Client: How does a binder grip a site where exposed prolines and aromatic rings sit among positively charged arginines? My target is a glutaredoxin-like protein from Actinomycetes.

Target sequence: MADSQASTSPQSSDRQAIEVYWRPGCPFCRRLMRALRGSGLTLREVNIWEDAEAAARVRSVADGNETVPTVFIGDRALVNPSSRQVFAAIGHQPPPRLWDRLRGR

Starting 78-residue minibinder: QEFDEEFLEDFFEDIRRENLQRMFAELGYDPRRARPSRREYARYYTQYYRRQFRRGGRQFYNRNEYRFYRYLVRRYLR

A model of the two together, with the target as the first chain:
Amino acid sequence: MADSQASTSPQSSDRQAIEVYWRPGCPFCRRLMRALRGSGLTLREVNIWEDAEAAARVRSVADGNETVPTVFIGDRALVNPSSRQVFAAIGHQPPPRLWDRLRGR
Amino acid sequence: QEFDEEFLEDFFEDIRRENLQRMFAELGYDPRRARPSRREYARYYTQYYRRQFRRGGRQFYNRNEYRFYRYLVRRYLR
Repeated sequence: MADSQASTSPQSSDRQAIEVYWRPGCPFCRRLMRALRGSGLTLREVNIWEDAEAAARVRSVADGNETVPTVFIGDRALVNPSSRQVFAAIGHQPPPRLWDRLRGR
Repeated sequence: QEFDEEFLEDFFEDIRRENLQRMFAELGYDPRRARPSRREYARYYTQYYRRQFRRGGRQFYNRNEYRFYRYLVRRYLR
């Protein structure tokens, strides 16, 4: 199939995994993950109770607290964000659009 | 009406589906047995939250979770 340069702007999204750090029993984590998946985003969900390094990573961006949910987009951290804040942070990674591809994305 | 029935259903179903062995096992509960009532879940959840708060001053800090903890105490445990 001919490469339609207009149809591919997935590079940033593919390289910037959207990681949601959560814990069991966190209703706000669950609600955020549901909202993000409902919009078509693919998430890497990281349970900080099963990963001590993940818990430490959250503490490094949340003033020493294990505040969840915390979303990482590459190296950017959003502590206790709304889904709207997550969507705004990835505004350069929407579904493929011509203008996104042409701007270098 | 900060925590409506839809929110509560999500919370209690999430607890049941997630198999919170770590949270409840430290309190002596086996989540594989018969399904607990909402009151039983609220008791375990609030006890766990209170214990984490005391155990070093550290908490899974989220102001909304604290408000929810207080709500569960009023709604189910008083």

Consultant: It has to cover the greasy surfaces while accommodating the charges. All the structures and binding effects here are predicted; none are measured.

Client: The first candidate changes F to L at position 7 and D to S at 14, in the binder's first helix. F7 rests against target P27, F28 and R31, and D14 forms a salt bridge with target R30. Does this improve predicted binding?

Consultant: No, predicted binding is worse, so the starting design remains our reference, the best so far. No reliable bound arrangement emerges. Leucine may cover that patch less well than a ring.

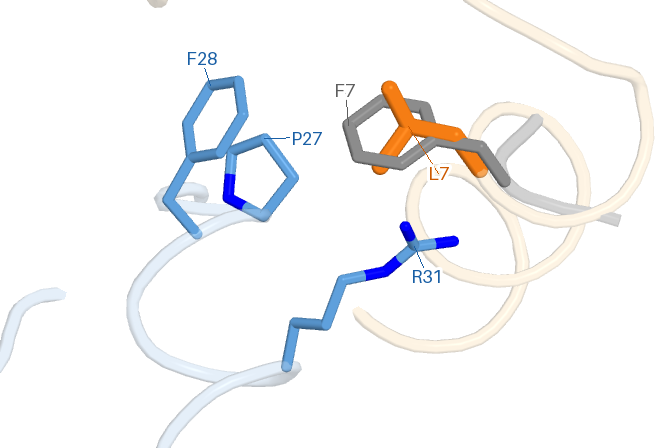
F to L at 7, overlaid on the reference pose near target P27, F28 and R31, with the old side chain gray, the new orange and target residues blue. The close-ups each come from a single predicted structure, whose polar contacts are dashed; the description keeps to bonds found in a majority of the models.

Client: Take R to L at 58 and E to S at 65. Loop residue R58 has no steady partner, while E65, in helix 4, pairs with target R23 and touches F28. Is weaker binding expected?

Consultant: Yes, weaker binding is predicted. The binder's placement becomes uncertain, plausibly because serine cannot replace the salt bridge.

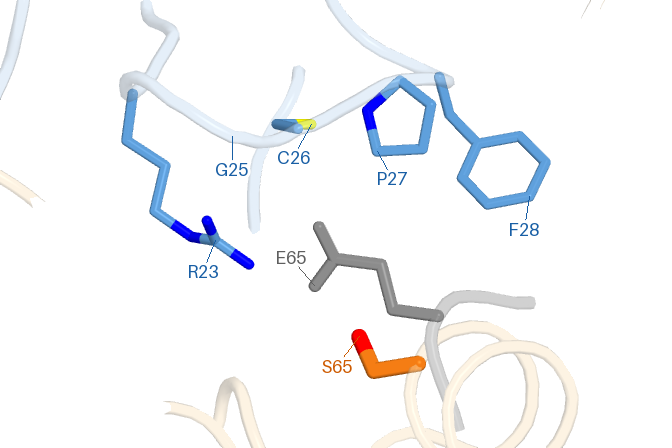
E to S at 65, overlaid near target R23, P27 and F28.

Client: What happens with F to Q at 7 and N to Y at 62? F7 covers the target's P27 patch, and loop residue N62 hydrogen-bonds to target N80 and the V68 backbone.

Consultant: Binding likely goes down, with no dependable pose to inspect. A polar group on a greasy patch or a bulky ring in a polar spot could be responsible.

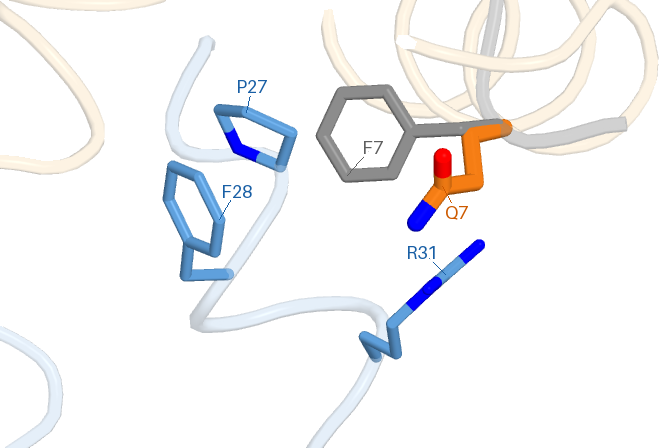
F to Q at 7, overlaid near target P27, F28 and R31.

Client: Binder loop residues Q59 and Y61 only graze the target, the former at N65 and E66, the latter at T67. Does Q to Y at 59 with Y to T at 61 help?

Consultant: No, it's predicted to be roughly neutral, and the reference stays. Both replacements remain peripheral, which may explain why.

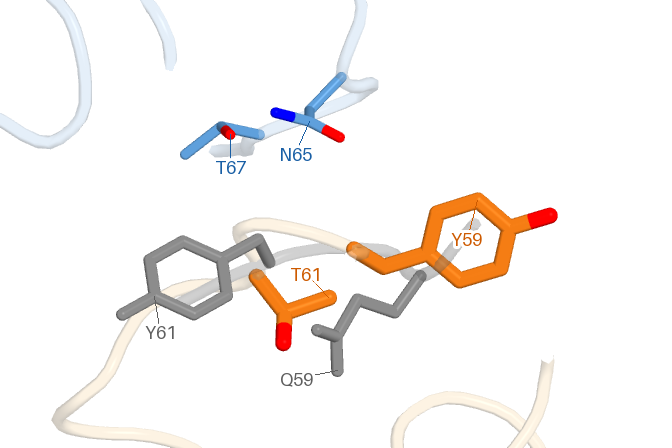
Q to Y at 59 and Y to T at 61, near target N65 and T67.

Client: Would F to Y at 60 with Y to M at 61 be expected to bind less well? F60 lies against target R23 and E66, and Y61 brushes target T67.

Consultant: No, comparable binding is predicted, and neither mutation is kept. Y60 meets target N65 instead and M61 skims target R23, apparently an even trade.

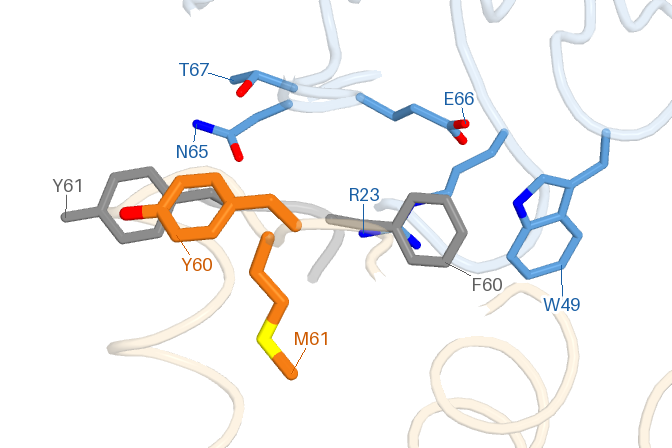
F to Y at 60 and Y to M at 61, near target R23, N65 and E66.

Client: Binder F3, near the N-terminus, and N64, in helix 4, both contact target F28. What happens with F to Y at 3 and N to D at 64?

Consultant: Binding likely goes up, and this becomes the reference. D64 still contacts F28 while Y3 only grazes it, so the contacts don't explain the gain. Extra negative charge may suit this arginine-rich site.

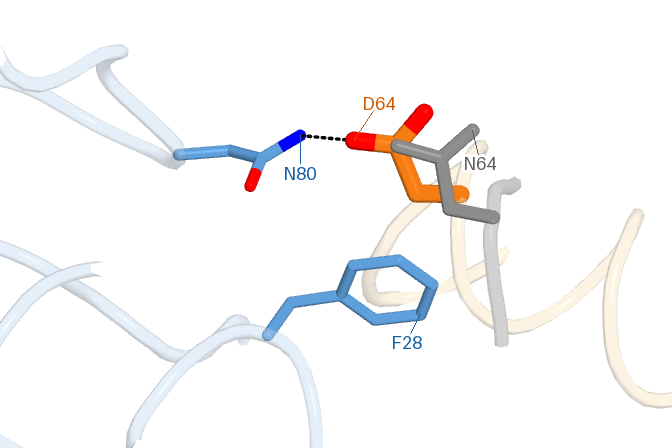
N to D at 64, near target F28 and N80.

Client: Now G to R at 57, Q to S at 59 and R to Q at 78. Of these loop residues, only Q59 reaches the target, brushing N65. Does modelled binding improve?

Consultant: Yes, the predicted gain is large, and all three enter the reference. S59 hydrogen-bonds to target W49 and, through its backbone, to target R23. Binder R58 now lies against target N65 and E66, bonding backbone to backbone with the latter. R57 and Q78 make no steady contact. A small serine may let the loop settle closer, though its effect isn't isolated.

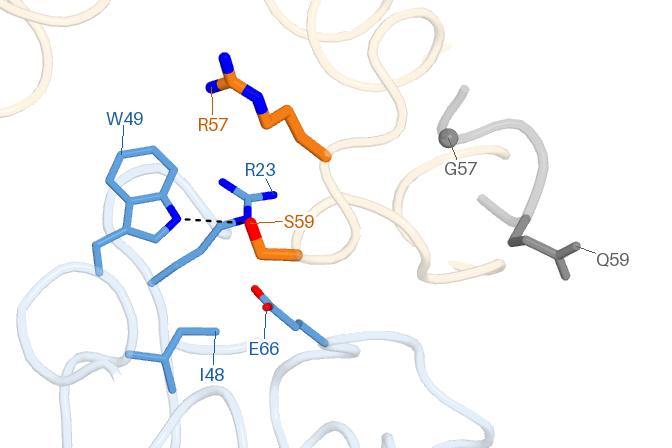
Q to S at 59 and G to R at 57, with the old binder overlaid, near target R23, W49 and E66.

Client: Is R to D at 17 with N to F at 62 predicted to weaken binding? R17, in helix 1, sits near the like-charged target R30, and N62 bonds to target V68 and N80.

Consultant: Yes, weaker binding is expected. D17 touches target P24, and F62 leans on target T67 and N80 without asparagine's hydrogen bonds. Their loss may outweigh any relief from repulsion.

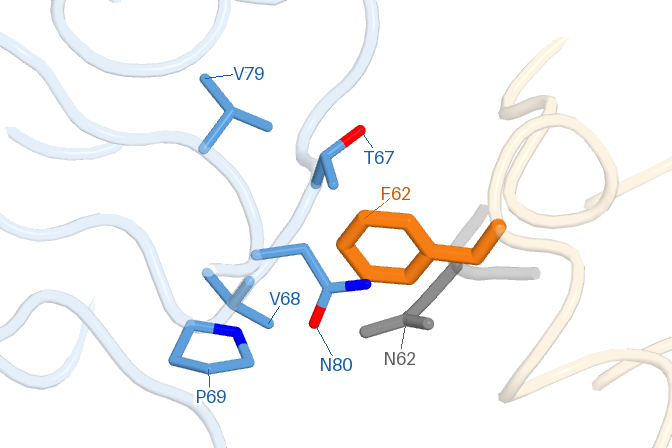
N to F at 62, near target T67, V68 and N80.

Client: What happens with L to D at 20 and E to H at 65? Loop residue L20 skims target P24 and G25, and E65 pairs with target R23.

Consultant: Binding likely drops sharply. D20 has no steady partner, and H65 touches target P27 and F28 without the salt bridge. Mostly uncharged histidine is probably a poor substitute beside an arginine.

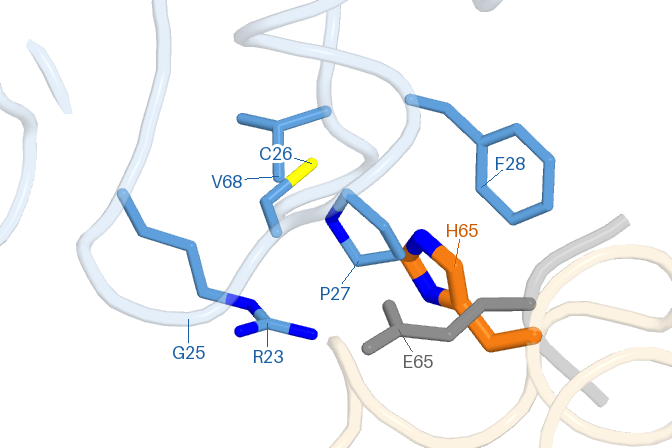
E to H at 65, near target R23, P27 and F28.

Client: Does R to I at 58 with Y to N at 61 improve computed binding? R58 lies along target N65 and E66, while Y61 now touches target N65 and bonds through its backbone to T67.

Consultant: No, predicted binding is far worse. I58 disengages, N61 makes only glancing contact, and binder S59 loses its hydrogen bonds. The loop seems to work as a unit.

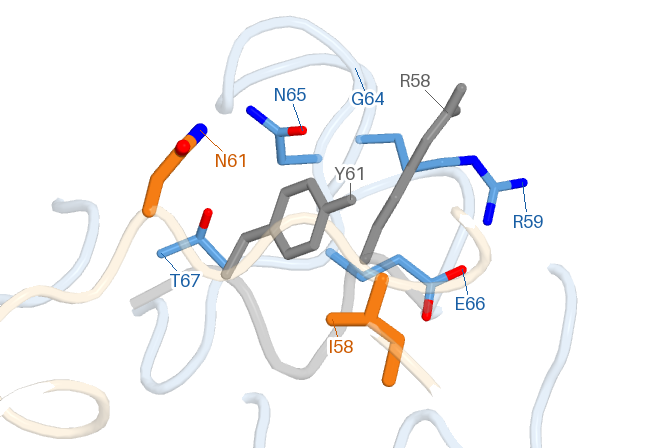
R to I at 58 and Y to N at 61, near target N65, E66 and T67.

Client: With those same contacts at stake, would R to P at 58 and Y to A at 61 be expected to bind less well?

Consultant: Yes, much weaker binding is predicted. A61 gains a backbone bond with target V68, but P58 loses contact, and binder S59 and F60 let go of target W49. Proline is rigid and lacks a backbone NH, so it may distort the loop.

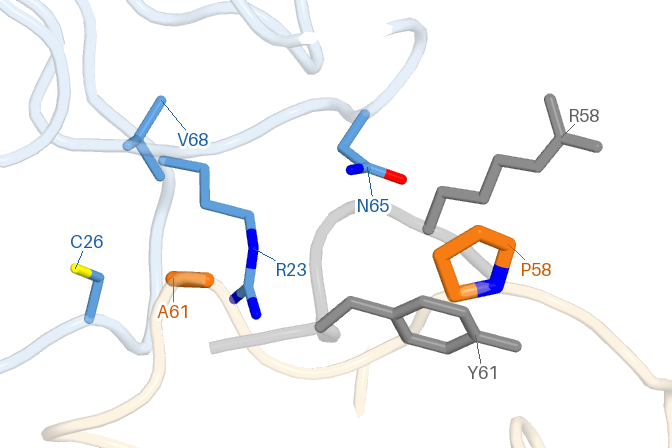
Y to A at 61 and R to P at 58, with the old binder overlaid, near target R23, N65 and V68.

Client: What about L to Y at 20 and F to E at 68? L20 grazes target P24 and G25, and F68, in helix 4, covers target P27 and F28.

Consultant: Binding likely falls steeply. Y20 finds no steady partner. E68 forms a salt bridge with target R31, but the binder shifts and its D10 parts from target R34. A new charge pair apparently cannot repay the lost aromatic cover.

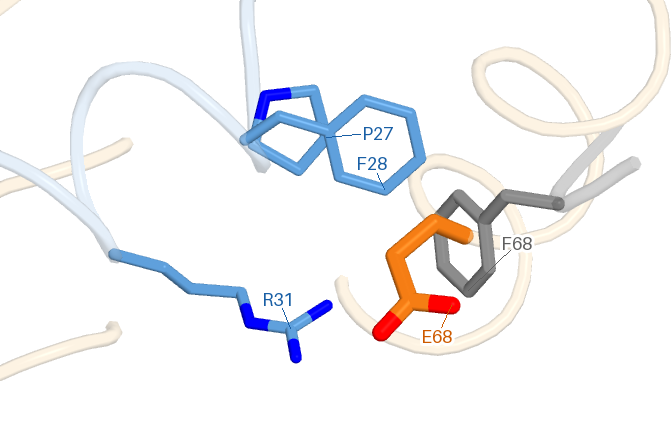
F to E at 68, near target P27, F28 and R31.

Client: Does D to N at 14 with S to P at 59 help? D14 pairs with target R30, and S59 bonds to target R23 and W49.

Consultant: No, modelled binding is much worse. N14 hydrogen-bonds to R30, but P59 disengages and binder R58 loses its backbone bond. Proline, unable to donate hydrogen bonds, is the likelier cause.

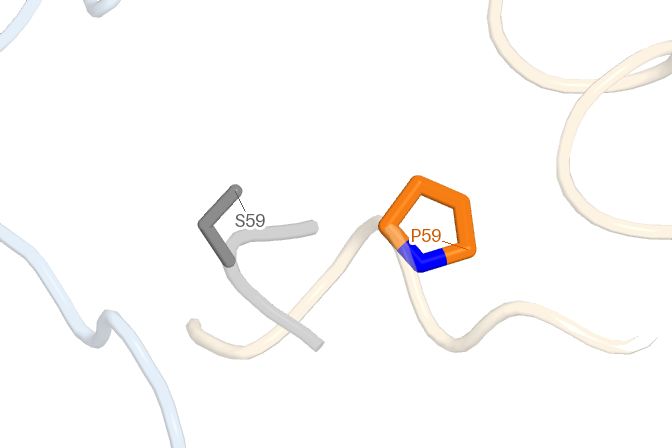
S to P at 59, with the old binder overlaid on the new pose.

Client: Is weaker binding predicted for D to T at 14 and Y to F at 61? D14 holds target R30, and Y61 meets target N65 and T67.

Consultant: Yes, far weaker binding is expected. Without a trustworthy pose, the cause is unclear. Branched threonine may strain the helix, or the tyrosine hydroxyl may matter.

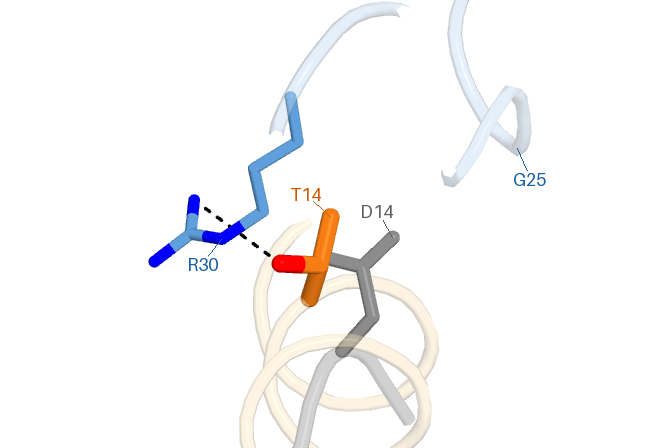
D to T at 14, near target G25 and R30.

Client: What happens with D to S at 14 and Y to L at 41? D14 has that salt bridge to R30, while Y41, in helix 3, has no lasting target contact.

Consultant: Binding likely goes up, making this the reference. S14 still touches R30, which pairs with binder D10 and E18, and L41 stays off the target. Those neighboring acids may make a charge at 14 dispensable, though either mutation could supply the gain.

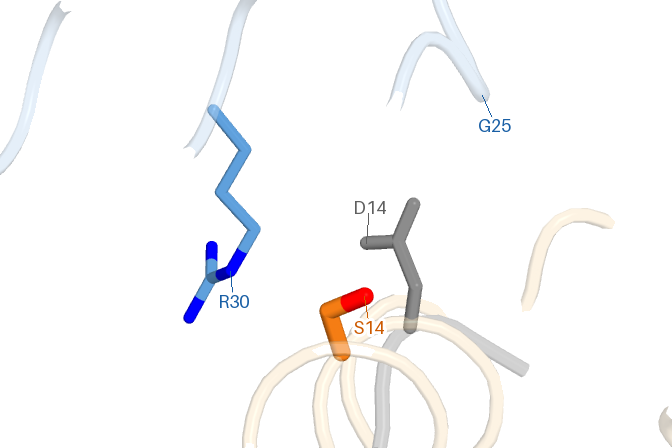
D to S at 14, near target G25 and R30.

Client: Does D to Q at 10 with D to E at 64 improve things? D10, in helix 1, bridges target R30 and R34, while D64 touches target F28 and hydrogen-bonds to N80.

Consultant: No, predicted binding is far worse. Q10 trades the salt bridges for a hydrogen bond to R34, and E64 keeps F28 but loses the N80 bond. Charge at 10 and length at 64 may both count.

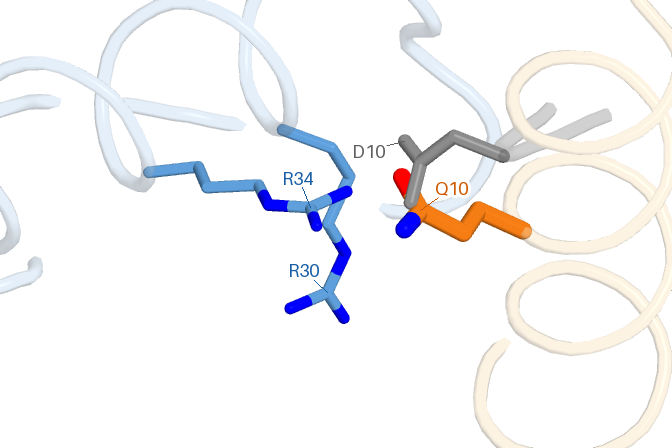
D to Q at 10, near target R30 and R34.

Client: Is E to I at 65 with F to V at 68 predicted to bind less well? Both original residues contact target P27 and F28, and E65 also pairs with target R23.

Consultant: Yes, a large loss is anticipated, with no convincing placement. Removing both charge and ring probably hurts, and both replacements are beta-branched, which helices tend to disfavor.

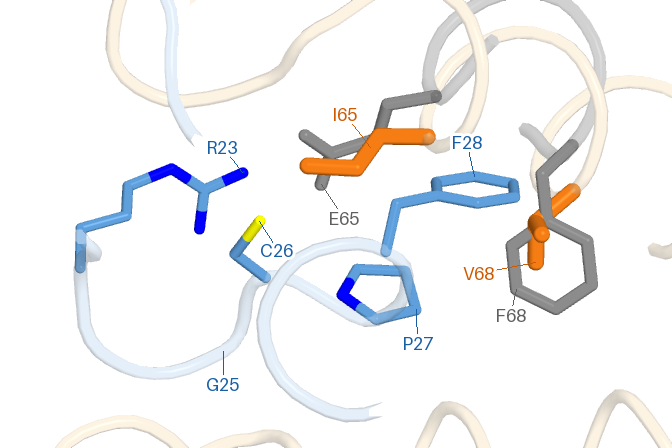
E to I at 65 and F to V at 68, overlaid near target R23, P27 and F28.

Client: What happens with F to L at 7 and F to S at 60? F7 covers target P27, F28 and R31, and F60 rests against target R23 and W49.

Consultant: Binding likely drops a long way. The new contacts can't be placed reliably, but smaller side chains presumably leave both patches underfilled.

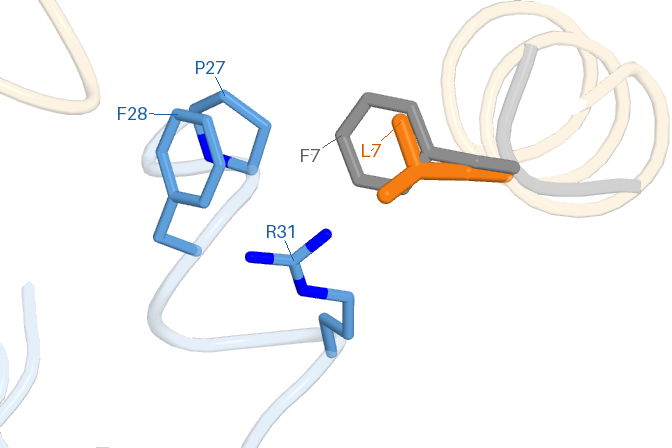
F to L at 7, overlaid near target P27, F28 and R31.

Client: Which design comes out best overall?

Consultant: The one carrying Y3, S14, L41, R57, S59, D64 and Q78. It is predicted to bind far better than the start, with a confidently modelled interface.

Final sequence: QEYDEEFLEDFFESIRRENLQRMFAELGYDPRRARPSRRELARYYTQYYRRQFRRGRRSFYNRDEYRFYRYLVRRYLQ

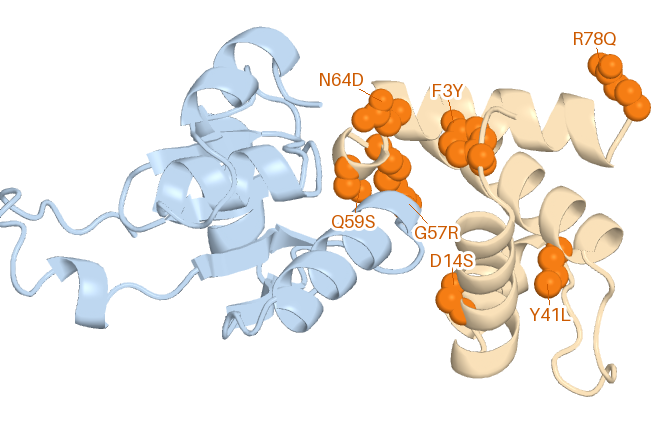
The final complex, with the target pale blue, the binder pale orange and side chains that differ from the start as orange spheres.

Client: So what does this target want from a binder?

Consultant: Since mutations come in groups, individual roles are inferred. The predictions favor aromatic rings at binder positions 7 and 68 over target P27 and F28, and another at 60 against target R23 and W49. They favor acids facing the arginines, with binder D10 meeting R30 and R34, and binder E65 meeting R23. Position 14 can do without its charge when serine takes over.

Along the target's loops, they favor close hydrogen bonding: a small serine at 59, supported by binder R58 and Y61, followed by short polar N62 and D64. They argue against prolines at 58 or 59, a bulky ring at 62, smaller or charged replacements for the aromatic anchors, and removing the acids at 10 and 65.